Substitutions in a minibinder against uracil phosphoribosyltransferase

The target was uracil phosphoribosyltransferase: MAQVFVSDHPLVQHKLTLLRDVNTEPKRFRELLKEITWLLLYEATKDLKVEEWPVTSPMGSTVGRKLTEEIAFCPILRAGLGMIDPALELIPGAQIWHIGIYRDHETLQPIEYYTSLPKKATAQVAIILDPMLATGGSAVAAVDLLKRIGVPRIKFVGMIAAPEGLERLHQIHPDVDVYVASVDEYLTPEPQKPGDPPAGYIVPGLGDAGDRQFGTK

The starting binder was: MSEAERELRQILDKAIDKFERKVDDIDDDEDFSDLWLEIMDEFIDEILDVLIESGGEFSEDIKEYVKELFEEFEETFEKAKEKLEEKREQ

Co-folded model of the target and the binder:
Amino acid sequence: MAQVFVSDHPLVQHKLTLLRDVNTEPKRFRELLKEITWLLLYEATKDLKVEEWPVTSPMGSTVGRKLTEEIAFCPILRAGLGMIDPALELIPGAQIWHIGIYRDHETLQPIEYYTSLPKKATAQVAIILDPMLATGGSAVAAVDLLKRIGVPRIKFVGMIAAPEGLERLHQIHPDVDVYVASVDEYLTPEPQKPGDPPAGYIVPGLGDAGDRQFGTK
Amino acid sequence: MSEAERELRQILDKAIDKFERKVDDIDDDEDFSDLWLEIMDEFIDEILDVLIESGGEFSEDIKEYVKELFEEFEETFEKAKEKLEEKREQ
């Protein structure tokens, strides 16, 4: 069964609270997103494989450890873009594979408009980056693409998830571990009367992560 | 060149022009990253508008063209990042 890691670290919860705050301006939103991404990636990378590596410090020689696997970070465009910089700060040699997918409203099929995926996997671990796992549609489509090129281990890192999206992802891809700061209460249903919010928003959520990062409405 | 390709090219040219006009005034990594994110977000949003207006039906030629446009923008970004790093070392 797939694992869902929900951080209970006080700093993660503090920063998530500020991230949710409607008064948080876009620049601060981006800063918080980066900070939480660092903390969640610390957890998501705990099982990376290492090998012994001799190293000499100014005080002498010892045997250290170095990463042995190629890692790819896979931002789902556009909201995942803000998570790239902290990811590369942690693993500067990692590859970046952009995933541009939207859902056709009428057919419900994912439409790939841009990817920078290689034809065959050049990394053993791919970490999907998206602030929100809402309906699960984009996450499922991203995992489909990564499995198609042969990536053996796939993880998802985001800020918040809806229970509905986690369930959908894990029903289709039970092998994908998810790392988030919160699993929220629900997705908004189809509007029933004037004034109801549009469907598919995470509640309590943080709004639209793309709009919050860039100040669009 | 198709009408969609012309629109997509104009979107890239606008994005590069906006980026190049603003980047010369930037001297730290955080502001550089913020500018890149802002421009990339606009670029993606406009690209998607064109693709969605086509009804989601587009040829492999259009998909390949979109990929070429992203690569050209990334190259512009990398050149500017190298220039910023050189300024800091002086």
């Amino acid at each position: 069964m797939a694992q869902v890691f929900v951080s209970d670290h006080p700093l993660v919860q503090h920063k998530l609270t500020l991230l949710r705050d409607v008064n948080t301006e876009p620049k601060r939103f981006r800063e918080l997103l980066k900070e939480i991404t660092w903390l969640l990636l610390y957890e998501a990378t705990k099982d990376l494989k290492v090998e012994e590596w001799p190293v000499t410090s100014p005080m002498g020689s010892t045997v250290g450890r170095k990463l042995t696997e190629e890692i790819a970070f896979c931002p789902i465009l556009r909201a995942g873009l803000g998570m790239i910089d902290p990811a590369l700060e942690l693993i500067p040699g990692a590859q970046i594979w952009h995933i541009g997918i939207y859902r056709d409203h009428e057919t419900l099929q994912p439409i790939e408009y841009y990817t920078s995926l290689p034809k065959k996997a050049t990394a053993q671990v791919a970490i999907i980056l998206d602030p929100m796992l809402a309906t699960g549609g984009s996450a499922v489509a991203a995992v489909d693409l990564l499995k198609r090129i042969g990536v053996p281990r796939i993880k998802f890192v985001g800020m918040i998830a809806a229970p509905e999206g986690l369930e959908r992802l894990h029903q289709i891809h039970p092998d994908v571990d998810v790392y988030v700061a919160s699993v929220d209460e629900y997705l908004t249903p189809e509007p029933q009367k004037p004034g109801d919010p549009p469907a598919g928003y995470i509640v309590p959520g943080l709004g639209d992560a793309g709009d919050r990062q860039f100040g669009t409405k | 060149m198709s009408e969609a390709e012309r629109e997509l090219r104009q979107i890239l040219d606008k994005a590069i022009d906006k980026f190049e006009r603003k980047v010369d005034d930037i001297d730290d990594d955080e502001d550089f990253s913020d500018l890149w994110l802002e421009i990339m977000d606009e670029f993606i949003d406009e690209i998607l508008d064109v693709l969605i207006e086509s009804g989601g039906e587009f040829s492999e030629d259009i998909k390949e063209y979109v990929k070429e446009l992203f690569e050209e923008f990334e190259e512009t970004f990398e050149k500017a990042k190298e220039k910023l790093e050189e300024k800091r070392e002086q």

All structures and effects on binding described here were inferred by computation, not observed in experiments.

Round 1. I44→V, in the binder's second helix, left the predicted hold on the target as it was. Isoleucine had packed against the target's L77, R78 and Y113, and the shorter valine kept L77 and Y113 but no longer reached R78. That contact seemed dispensable, and the starting design remained the reference.

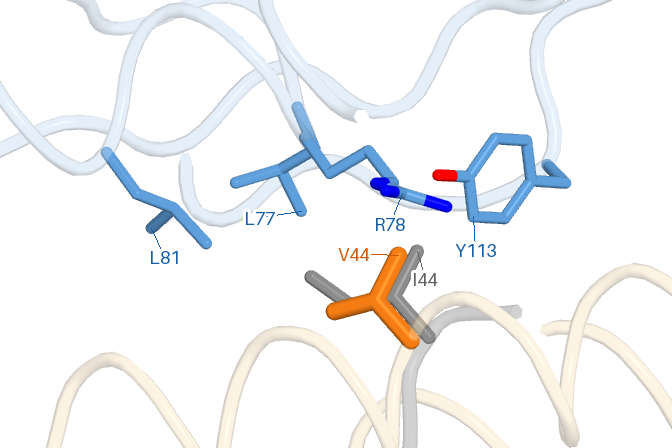
I44→V near target L77, R78 and Y113, with the old side chain gray, the new one orange and target residues blue. Each close-up shows one of several predicted models, with close polar atoms joined by dashes; a bond that most other predictions lack is treated as absent in the text.

Round 2. The S33→Y and D41→L substitutions, both in helix 2, greatly reduced predicted affinity and were dropped. Tyrosine traded serine's hydrogen bond to target D85 for one to the target's L81 backbone, while resting against D85. Leucine still packed on the target's R78 and F214 but could not form aspartate's salt bridge to R78. Binder M40 also lost target L81. Either substitution could have been responsible.

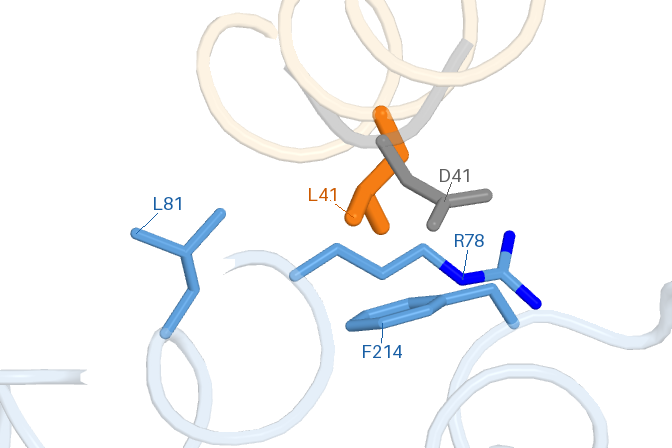
D41→L beside target R78, L81 and F214.

Round 3. D45→K, in helix 2, appeared to have no effect on modelled binding and was not kept. Aspartate had formed a salt bridge with target R78, whereas lysine lay against that arginine, bringing two positive charges together. The tolerated reversal suggested that this bridge contributed little.

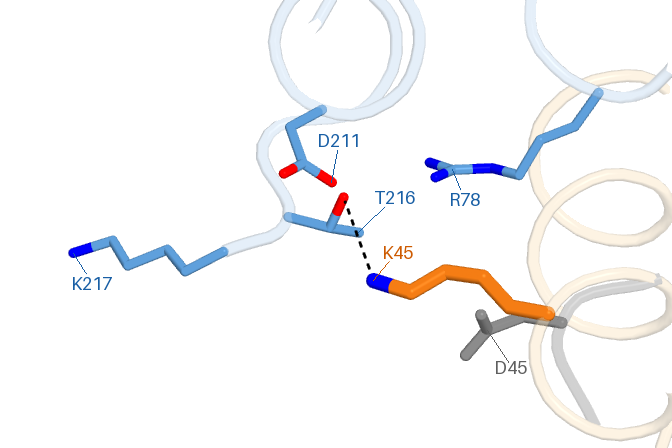
D45→K with target R78 and D211.

Round 4. S33→L with D41→M tightened the predicted hold, and this design became the reference. Leucine gave up the hydrogen bond to target D85 and only grazed it. Methionine lost the R78 salt bridge but extended the packing on the target's R78 and F214 to G210 and Q213. Binder E38 also settled against F214, and binder D45 against R78. A long, flexible side chain plausibly fitted between these target helices better than aspartate, although M41 was not tested alone.

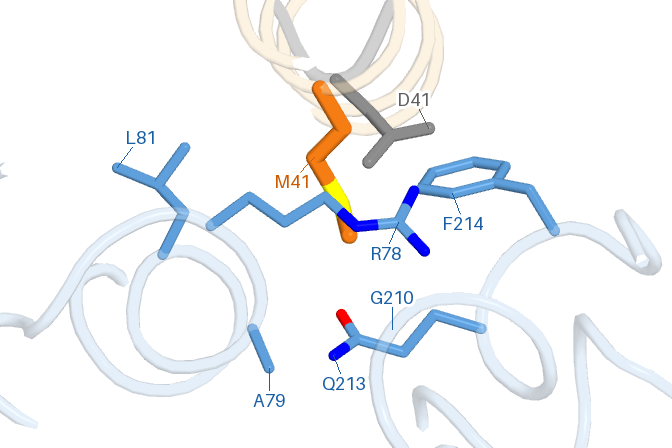
D41→M among target R78, G210, Q213 and F214.

Round 5. The L51→F and F70→L substitutions, in helices 2 and 3, sharply lowered predicted affinity and were discarded. F51 kept leucine's contact with target Y113 and added I111, which the binder's F58 lost. L70 still touched target Y114, as phenylalanine had. Despite new packing by binder M41, I47 and V66, the larger residue at 51 may have crowded the loop carrying F58, or the ring at 70 may have been missed.

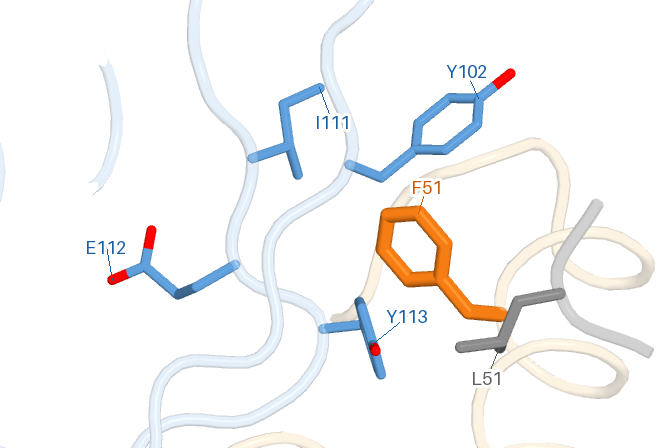
L51→F beside target Y102, I111 and Y113.

Round 6. F58→V, in the loop between helices 2 and 3, appeared to make no difference to modelled binding. Phenylalanine had covered the target's strand residues I111 and Y113, while valine reached only I111, and binder I44 also slipped off Y113. An aromatic ring seemed unnecessary at 58, but the reference was unchanged.

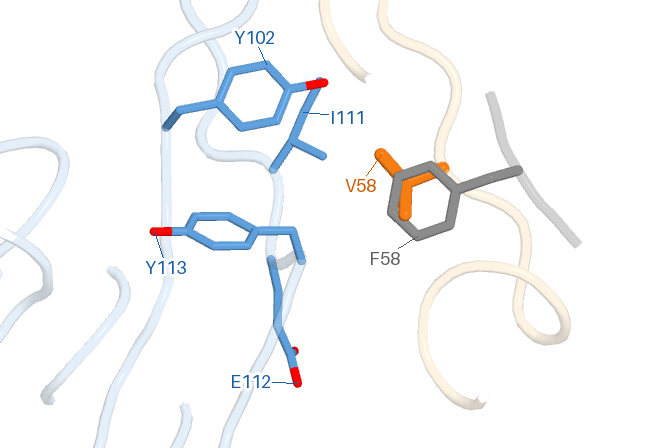
F58→V near target I111 and Y113.

Round 7. D34→L with E74→A left the predicted hold much looser, and neither was retained. D34, in helix 2, had formed salt bridges with the target's K27 and R30, whereas leucine merely packed on R30. E74, in helix 3, had only brushed target H98, and alanine made no lasting contact. Removing an acid from that basic patch was the likelier cause, though the pair was not separated.

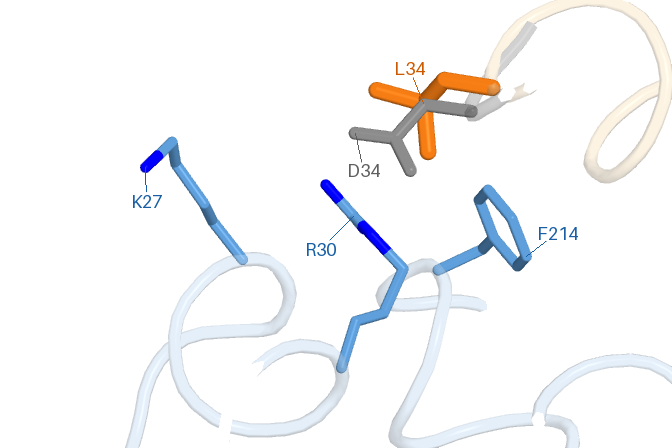
D34→L facing target K27 and R30.

Round 8. The M41→P and L51→M substitutions reduced predicted affinity and were set aside. Proline kept target F214 and gained L81, but lost methionine's reach to R78, G210 and Q213. Lacking a backbone NH, it may also have distorted helix 2. M51 spread from target Y113 onto Y102 and I111, while binder F58 again lost I111.

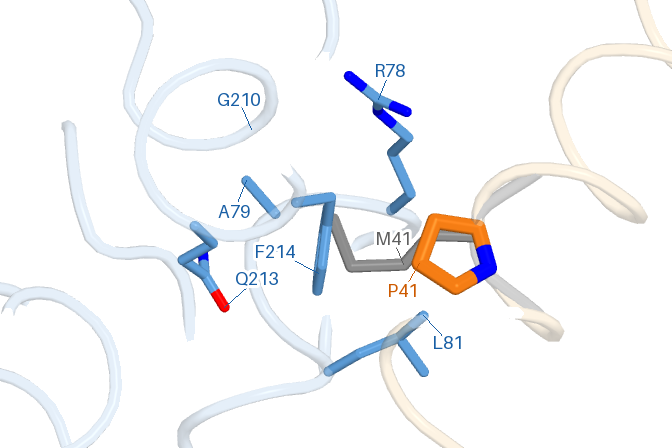
M41→P among target R78, L81, G210, Q213 and F214.

Round 9. I52→K with F58→L appeared to improve modelled binding, and both entered the reference. At the far end of helix 2, lysine packed on target Y102 as isoleucine had, and in the loop leucine preserved phenylalanine's contacts with the target's I111 and Y113. Lysine can lay its methylenes on a ring while keeping its charge in water, but the unchanged contacts did not explain the gain.

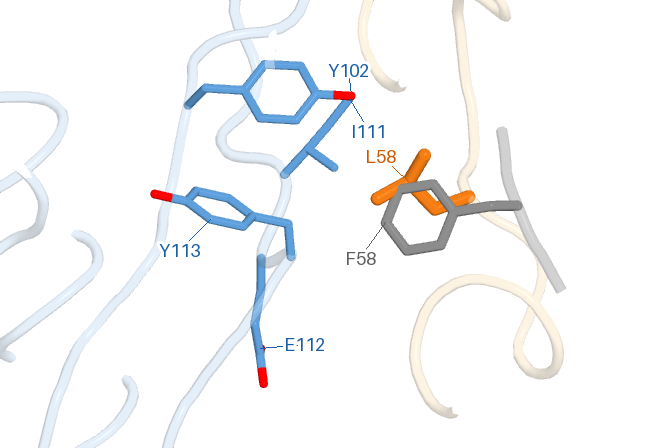
F58→L against target I111 and Y113.

Round 10. D34→I with I44→E loosened the predicted hold drastically and was rejected. In the reference, D34 paired with target R30 and I44 packed on the target's L77 and R78, but the variant could not be placed on the target with confidence. Losing the salt bridge, pushing a carboxylate against L77, or both could have accounted for this.

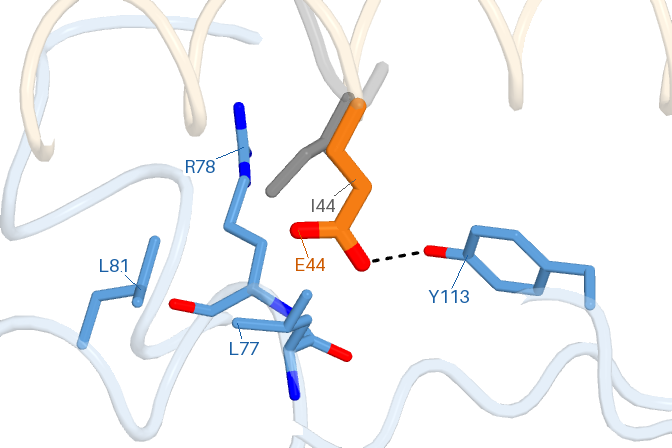
I44→E near target L77, R78 and L81.

Round 11. The E38→R and E74→K substitutions were neutral for predicted affinity, so the reference stood. Arginine packed on target F214 as glutamate had, suggesting that this helix 2 contact cared little about charge. Position 74 had no persistent target contact either way, and a new hydrogen bond from binder E71 to target Y114 brought no evident benefit.

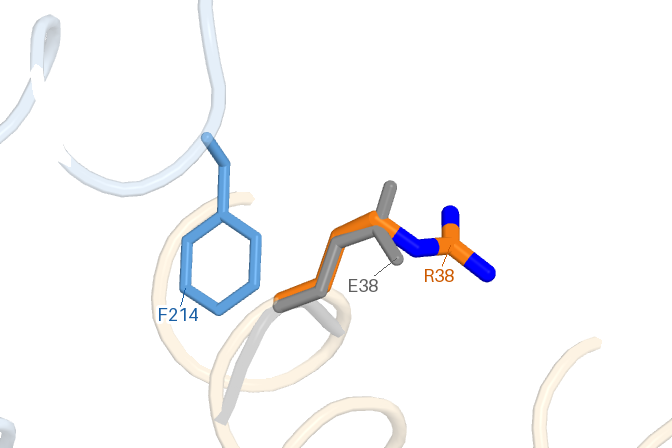
E38→R beside target F214.

Round 12. E38→D with L51→I appeared to impair modelled binding severely and was not adopted. Aspartate kept target F214 and added a salt bridge to R30, while isoleucine kept target Y113 and added Y102. Binder L37 lost target G82, but the contacts offered little explanation for so large a drop. Both new residues are poorer helix formers than those they replaced, which may have mattered.

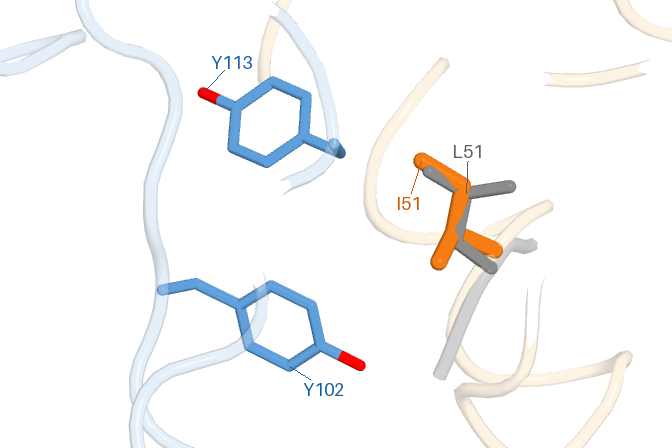
L51→I against target Y102 and Y113.

Round 13. L37→E, midway along helix 2, left the predicted hold far weaker, and leucine stayed. It had packed on the target's L81, G82 and F214. Glutamate lost all of this and sat near the like charge of target D85. Binder D34 also ended up near D85, and the salt bridges from binder E30 and D34 to target K27 and R30 disappeared. This single substitution suggested that a nonpolar anchor at 37 also kept its neighbours in position.

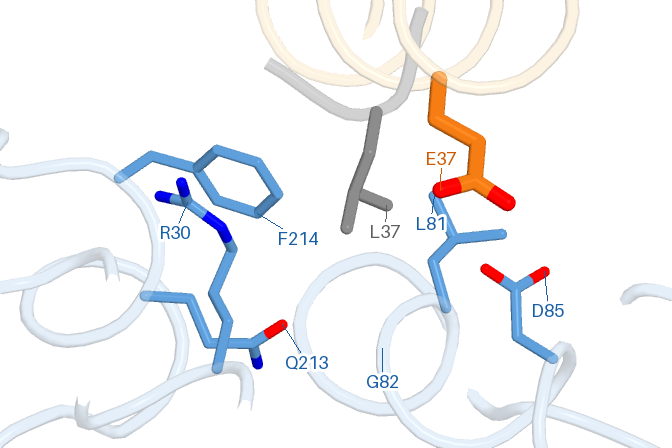
L37→E among target L81, G82, D85 and F214.

Round 14. The E30→K and L51→F substitutions strongly reduced predicted affinity and were dropped. In helix 2, K30 exchanged glutamate's salt bridge to target K27 for one to E31, removing a like-charge pairing. F51 kept target Y113 and added packing and a backbone hydrogen bond with Y102. However, binder L37, M41 and L58 lost target G82, Q213 and I111, respectively. As in round 5, F51 may have displaced residue 58, though it was never tested alone.

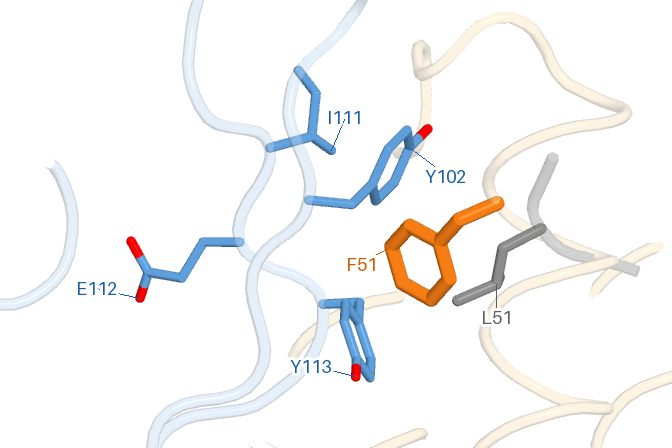
L51→F with target Y102, I111 and Y113.

Round 15. D45→W with K67→W appeared to damage modelled binding badly, and the reference stood. D45 had packed and formed a salt bridge with target R78, and K67, in helix 3, had lain against target Y114. No reliable binding arrangement emerged for the variant. Since position 45 had earlier tolerated losing its bridge, tryptophan's bulk at either site was the more plausible problem.

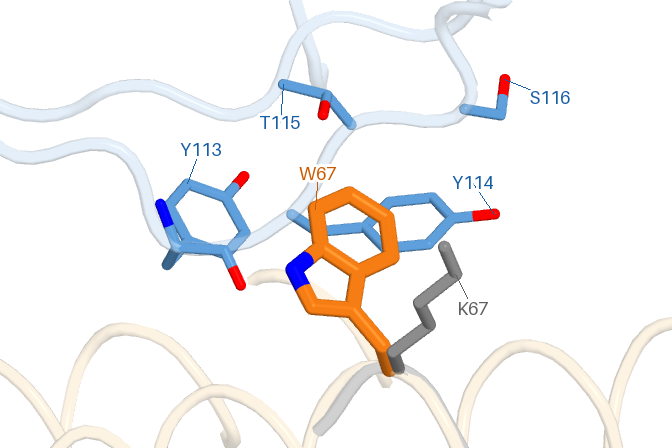
K67→W near target Y114 and T115, with the variant laid onto the earlier design's pose.

Round 16. L48→E, in helix 2, tightened the predicted hold and was carried forward. Glutamate preserved leucine's packing on the target's Y102 and Y113 and added a hydrogen bond to Y113. Binder L51 gained packing and a backbone hydrogen bond with Y102, while binder D45 lost its salt bridge to target R78. Tyrosines offer both a ring and a hydroxyl, which probably suited a side chain with a short nonpolar stem and a polar tip.

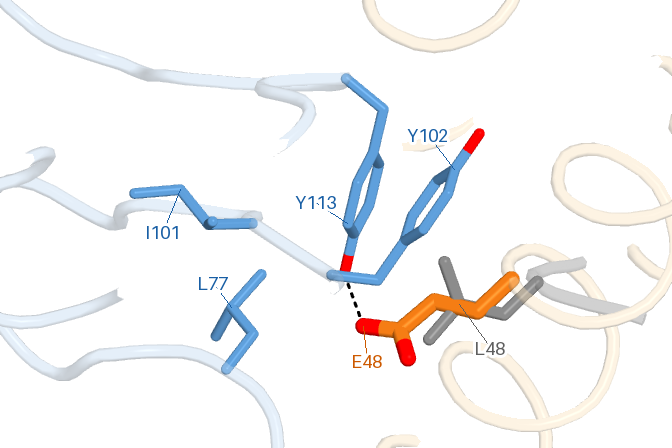
L48→E beside target Y102 and Y113.

The best design overall carried S33→L, D41→M, L48→E, I52→K and F58→L, and was predicted, with a confidently modelled interface, to bind far better than the start: MSEAERELRQILDKAIDKFERKVDDIDDDEDFLDLWLEIMMEFIDEIEDVLKESGGELSEDIKEYVKELFEEFEETFEKAKEKLEEKREQ

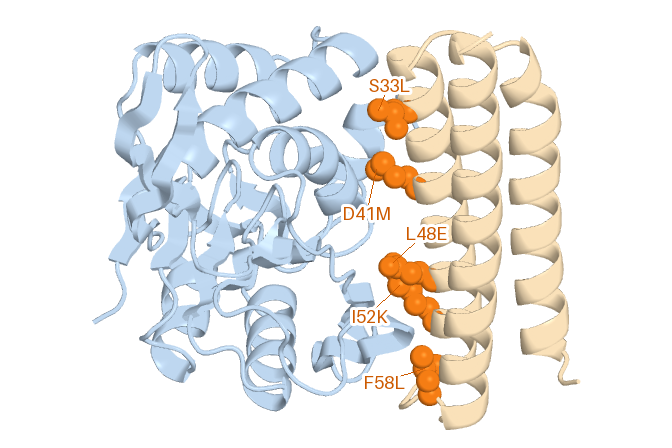
The final complex, with the target pale blue, the binder pale orange and side chains that differ from the start as orange spheres.

For this target, the predictions favor a binder helix with nonpolar anchors and well-placed polar groups. The clearest anchor was L37 on the target's L81, G82 and F214, where glutamate was very costly. M41, introduced alongside L33, reached target R78, G210, Q213 and F214, and isoleucine or valine served at 44 against target L77. Every variant that removed the acid at 34, opposite target R30, fared much worse, although each carried a second substitution.

On the target's strands, the predictions favor E48 against Y102 and Y113, leucine at 51, and K52 with L58 beside Y102, I111 and Y113, with K67 and F70 retained against Y114. Binder positions 38, 45 and 74 tolerated charge reversal. On the weaker evidence of paired substitutions, the choices to avoid are proline at 41, an acid at 44, replacements for L51, and tryptophans at 45 and 67.